Nanobody interface swaps against HypD

An arginine flanked by hydrophobic side chains marks the nanobody's site on HypD, a hydrogenase maturation factor from Rhodobacter capsulatus. The site also takes in a pair of histidines and an acidic helix.

Target sequence: MKFASEFRDPALAKGLLAEIARLADQIGATAEKPVHIMEICGGHTHSIFRYGLDKLIHPGIEFIHGPGCPVCVLPRARVDECIEIAGRPEVIFCTFGDAMRVPGSKLSLMQAKAAGADIRMVYSPLDALELARRNPGREVVFFGLGFETTTPSTALAIQQAAREGLANFSVFCNHITVPEPIRALLDDPYMRLDGFIGPGHVSMVIGIHPYDFIAEDYGKPLVVAGFEPTDLLQSVLMVLRQISQGRAAIENQYARVVPEHGNRVSLAAIADVYERRPSFEWRGLGEIDASGLRIRAAYRAHDAEEKFGVGYAGQRAAVEEAEGCACGAVMTGRMKPVACAQFGKGCTPEMPLGALMVSSEGACAAYWQYGGARAAE

Starting nanobody: QVQLQESGGGLVQPGGSLRLSCAASGFTFSSYGMSWVRQAPGEGREWVSSISYSGSSTYYADSVKGRFTIARDNVKNTLYLLMDSLKSDDTAVYYCAKDMYSSWLGPFDYWGQGTQVTVSS

All structures and binding outcomes here are computed predictions, untested by experiment. Residues are numbered sequentially along each chain, not by an antibody scheme. Each step modifies the best design so far, called the incumbent.

Step 1, Leu105Glu in CDR3, is expected to give a stronger binder and becomes the incumbent. The leucine only rests against target His261. Glutamate keeps that contact, adds a hydrogen bond to it and reaches target His209, while the backbone at binder positions 105 and 106 now bonds to target Arg264. A polar side chain plausibly suits these histidines.

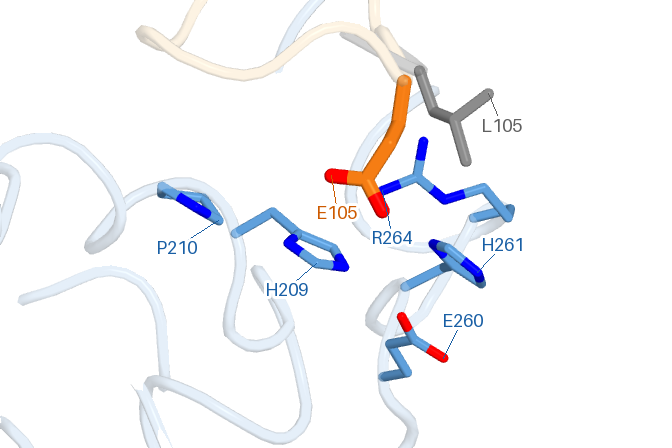
Leu105Glu near His209, His261 and Arg264, with the old side chain gray, the new one orange and target residues blue. Here and below, any dashes link polar atoms that lie close in one sampled model; the text goes by what most predictions agree on, which may be fewer bonds.

Step 2, Ser31Asp/Ser54Arg/Ser57Lys/Met100Phe/Glu105Tyr, leaves predicted binding about the same, so the incumbent stays. Binder Asp31 forms a salt bridge with target Arg183, and Arg54 and Lys57 pair with the target's acidic helix at Asp212, Glu216 and Asp217. Phe100 adds packing against target Arg276. Tyr105 trades the hydrogen bond to target His261 for one to the Ile206 backbone, and binder Ser56 and Gly106 lose their bonds. Gains and losses may cancel.

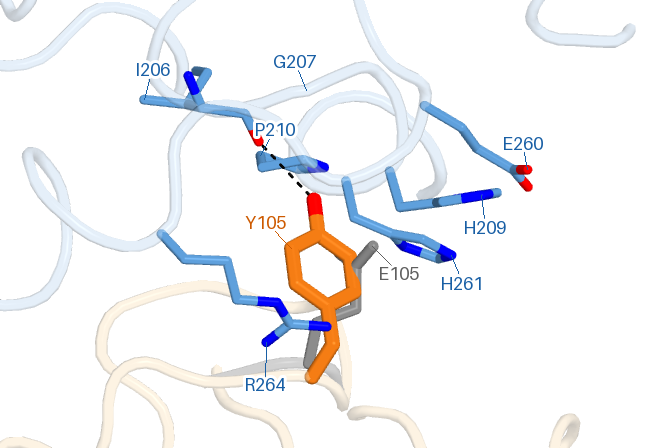
Glu105Tyr among target Ile206, His209, His261 and Arg264.

Ser54Arg/Ser57Lys/Glu105Leu, in step 3, is expected to bind much as the incumbent does and is not kept. Arg54 and Lys57 form salt bridges with target Asp217 and Glu216, respectively. Leucine gives up the His209 contact and the His261 hydrogen bond on the target, although its backbone still bonds to Arg264.

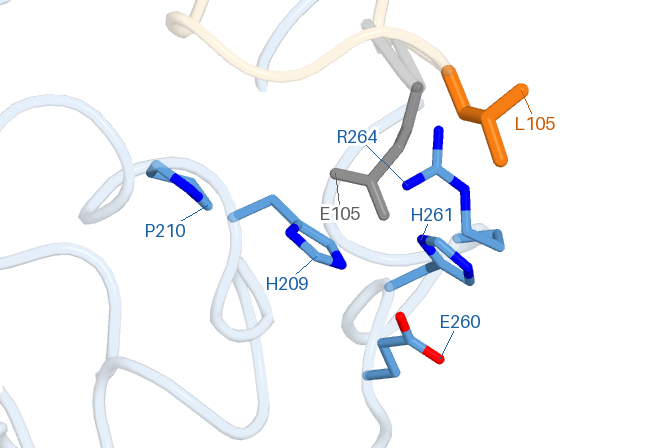
Glu105Leu beside target His209, His261 and Arg264.

With Ser102Gln in step 4, the nanobody is expected to be a far weaker binder, and the swap is dropped. Ser102 hydrogen-bonds to the backbone of target Pro210, whereas the glutamine variant cannot be placed reliably on the target. The longer side chain probably lacks room so close to the target's main chain.

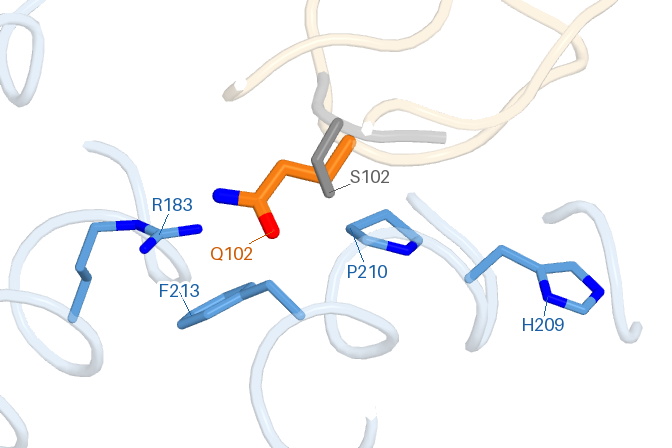
Ser102Gln with target Arg183, His209, Pro210 and Phe213.

Step 5 makes Ser54Arg/Ser57Lys/Ser103Thr, with no clear change in expected binding, and the incumbent stands. Arg54 pairs with target Asp217 and Lys57 with target Asp212. Thr103 lies against target His209 and Pro210 as serine does, while binder Glu105 loses touch with His209. The new salt bridges seem to bring little net benefit here, perhaps because surface charges are already well solvated by water.

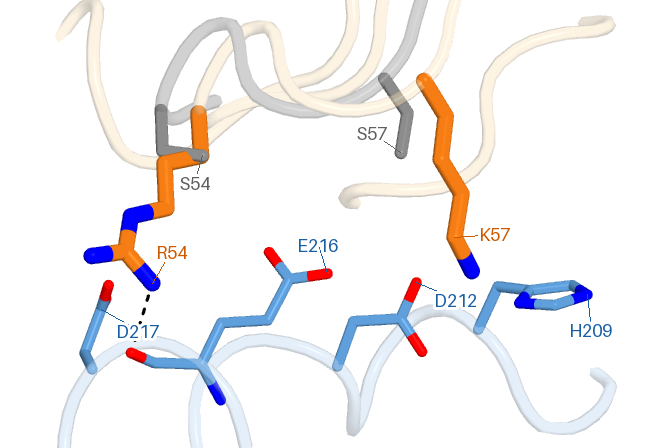
Ser54Arg/Ser57Lys near target Asp212, Glu216 and Asp217.

From Tyr32Arg/Met100Asp, step 6, a much weaker binder is expected, and neither swap is retained. In the incumbent, Tyr32 leans on target Arg276 and Met100 sits against target Ile270 and Leu293. The variant has no dependable bound arrangement. Placing a positive charge beside arginine and a carboxylate against hydrophobic residues could each be costly, but their effects cannot be separated.

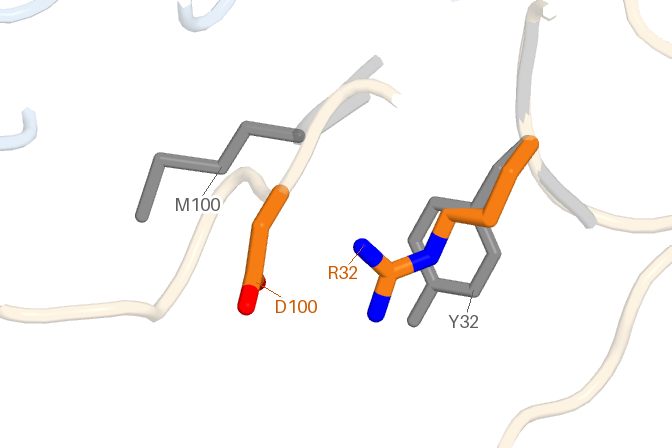
Tyr32Arg/Met100Asp, with the old binder overlaid on the new pose and no target residue near enough to draw.

Step 7, Ser57Lys/Tyr60His/Met100Phe/Ser103Thr, yields what is expected to be a stronger binder, and all four swaps carry forward. Phe100 retains methionine's contacts with target Ile270 and Leu293 and also presses against Ala271 and Arg276. Lys57 forms a salt bridge with target Asp212, Thr103 keeps serine's partners, and framework position 60 stays off the interface. Fuller coverage of the hydrophobic patch by the ring is a reasonable explanation. No swap is isolated, however, and Phe100 also appears in the neutral step 2.

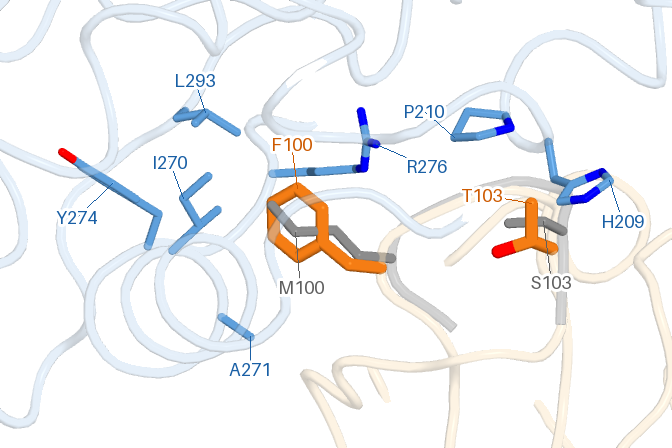
Met100Phe/Ser103Thr with target His209, Pro210, Ile270, Ala271, Arg276 and Leu293.

The Tyr53Lys/Ser54His/Phe100Val variant of step 8 is expected to be a far weaker binder and is set aside. Binder Tyr53 had covered target Phe213, Glu216 and Asp217 and hydrogen-bonded to Asp217, while Ser54 had bonded to Glu216. The new pose is too uncertain to interpret. Removing aromatic rings from both CDR2 and CDR3 may cost more packing than a lysine near the acidic helix can repay.

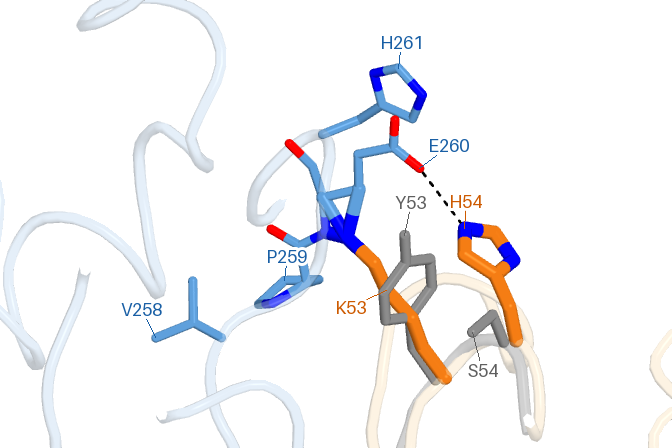
Tyr53Lys/Ser54His near target Val258, Pro259, Glu260 and His261, with the old binder overlaid on the new pose.

Step 9 introduces Ser56Asn/Gly106Tyr/Pro107Trp/Asp109Tyr/Tyr110Val, and a much weaker binder is expected, leaving the incumbent in place. Before the swaps, Pro107 fits against target Leu267 and Ala271, and the backbones of Gly106 and Asp109 bond to target Arg264 and Arg296. Ser56 and Tyr110 bond to target Glu216 and Glu275. Afterward, no trustworthy complex emerges. Bulky rings in place of glycine and proline could distort CDR3, though any of the five swaps may contribute.

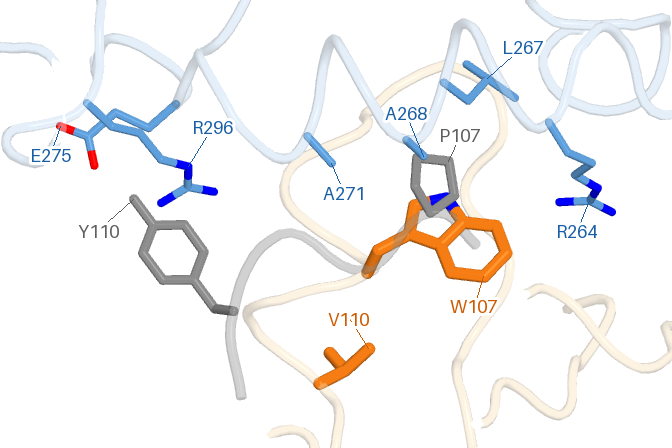
Pro107Trp/Tyr110Val with target Arg264, Leu267, Ala271, Glu275 and Arg296.

In step 10, Thr28Lys/Ser31Asp/Ser35His/Ser54Arg/His60Tyr is expected to make a stronger binder, which takes over as incumbent. Asp31 gains a salt bridge with target Arg183. Arg54 pairs with target Asp217 and bonds to the Glu216 backbone, and binder Lys57 now reaches Glu216 as well as Asp212. Binder Ser56 loses its hydrogen bond, and Phe100 slips off target Ala271. Positions 28, 35 and 60 make no lasting contact. Charge matching across CDR1 and CDR2 may explain the gain, but similar pairs in step 2 suggest that the benefit depends on the surrounding sequence.

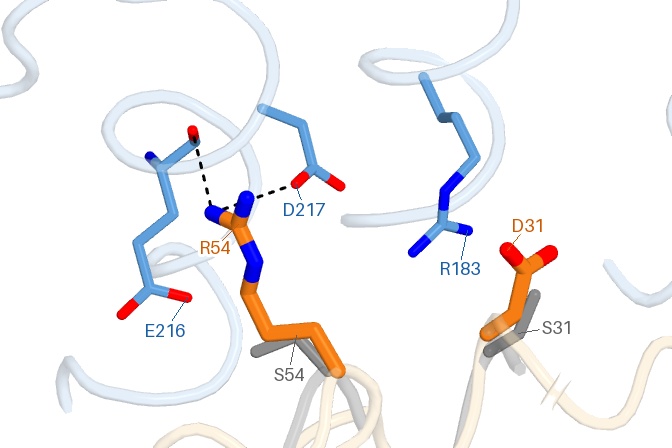
Ser31Asp/Ser54Arg with target Arg183, Glu216 and Asp217.

Glu43Lys, step 11, makes essentially no difference to predicted binding and is not adopted. This framework position is away from the target with either charge. Elsewhere, binder Phe100 regains target Ala271 and Lys57 loses its bridge to target Glu216.

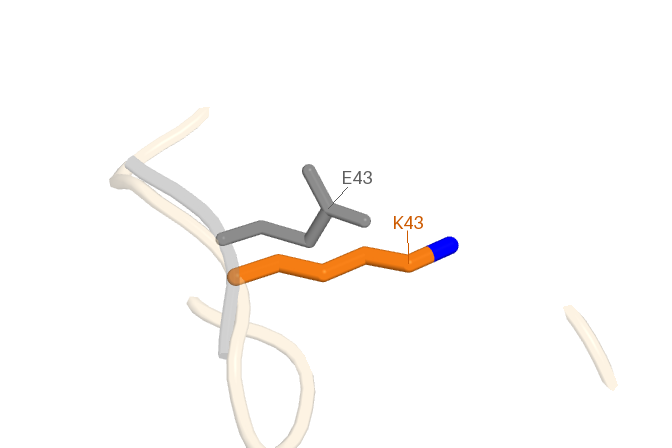
Glu43Lys, with no target residue close enough to show.

Step 12 tests His35Ser/Phe100Ile, which is expected to be a far weaker binder and is discarded. Neither residue at position 35 engages the target. Ile100 keeps the contact with target Ile270 and the backbone bond to Arg276, but loses the ring's packing against Arg276 and Leu293. Binder Tyr32 also leaves Arg276, and Tyr101 shifts away from target Pro210. The shorter, branched side chain apparently cannot span the patch, although a role for position 35 is not excluded.

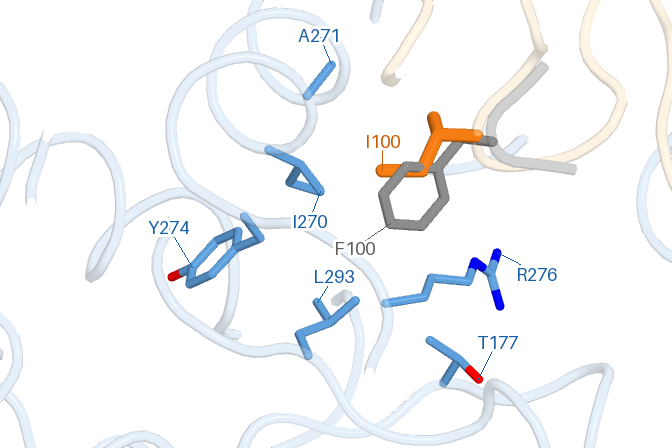
Phe100Ile among target Ile270, Ala271, Arg276 and Leu293.

After His35Ser/Ser102Asn in step 13, a weaker binder is expected, and the incumbent is unchanged. Ser102 by now only grazes target His209, Pro210 and Phe213, and asparagine brushes just the first two. Despite some new contacts elsewhere, binder Asp31 loses its salt bridge to target Arg183, and Tyr53 and Arg54 lose hydrogen bonds to target Glu216. Together with the glutamine result, this suggests that a larger residue at position 102 disturbs the fit.

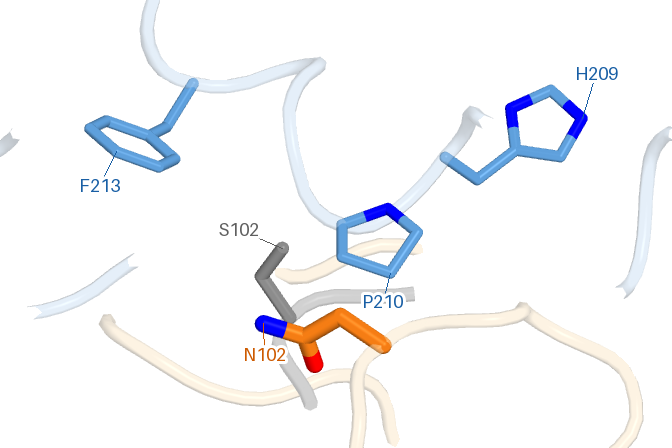
Ser102Asn beside target His209, Pro210 and Phe213.

Step 14, His35Ser/Thr103Asp, is expected to produce a weaker binder and is not carried forward. Thr103 touches target His209 and Pro210, whereas aspartate retains only His209. A carboxylate is probably a poorer neighbor for the proline ring than neutral serine or threonine. Because steps 12 to 14 all include His35Ser, that swap could account for part of each decline in a way the contacts do not reveal.

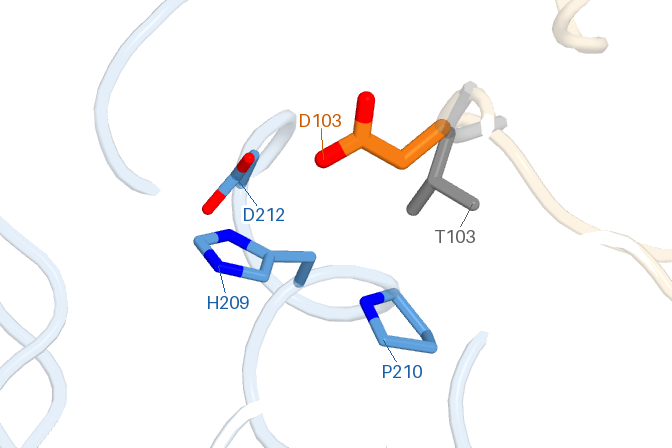
Thr103Asp near target His209, Pro210 and Asp212.

The best design overall is the incumbent from step 10, which differs from the start by Thr28Lys/Ser31Asp/Ser35His/Ser54Arg/Ser57Lys/Met100Phe/Ser103Thr/Leu105Glu. It is expected to be a far stronger binder than the starting nanobody, and its interface is modelled with confidence.

Final sequence: QVQLQESGGGLVQPGGSLRLSCAASGFKFSDYGMHWVRQAPGEGREWVSSISYRGSKTYYADSVKGRFTIARDNVKNTLYLLMDSLKSDDTAVYYCAKDFYSTWEGPFDYWGQGTQVTVSS

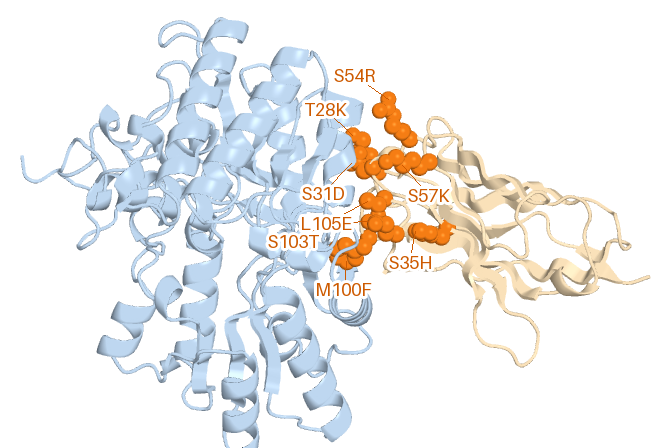
The whole final complex, with the target pale blue, the binder pale orange and side chains that differ from the start as orange spheres.

The predictions favor a binder whose CDR3 carries the core of the interface. Phenylalanine at position 100 spans target Ile270, Leu293 and Arg276, with binder Tyr32 also against the arginine. Tyr101 bonds to target Glu148 and lies against Pro179, Ile206 and Pro210. Position 102 does best as a small serine, and 103 as a small neutral residue. Position 105 suits a hydrogen-bonding side chain such as glutamate at target His261, followed by the original Gly106 and Pro107.

Around this core, the predictions favor Tyr53 against target Phe213, an acidic residue at 31 facing target Arg183, and basic residues at 54 and 57 facing the acidic helix, though added salt bridges do not always help. They disfavor enlarging position 102. On the evidence of combined swaps, they also disfavor charged or branched aliphatic residues at 100, aspartate at 103, loss of the tyrosines at 32 and 53, and bulky rings at 106 and 107.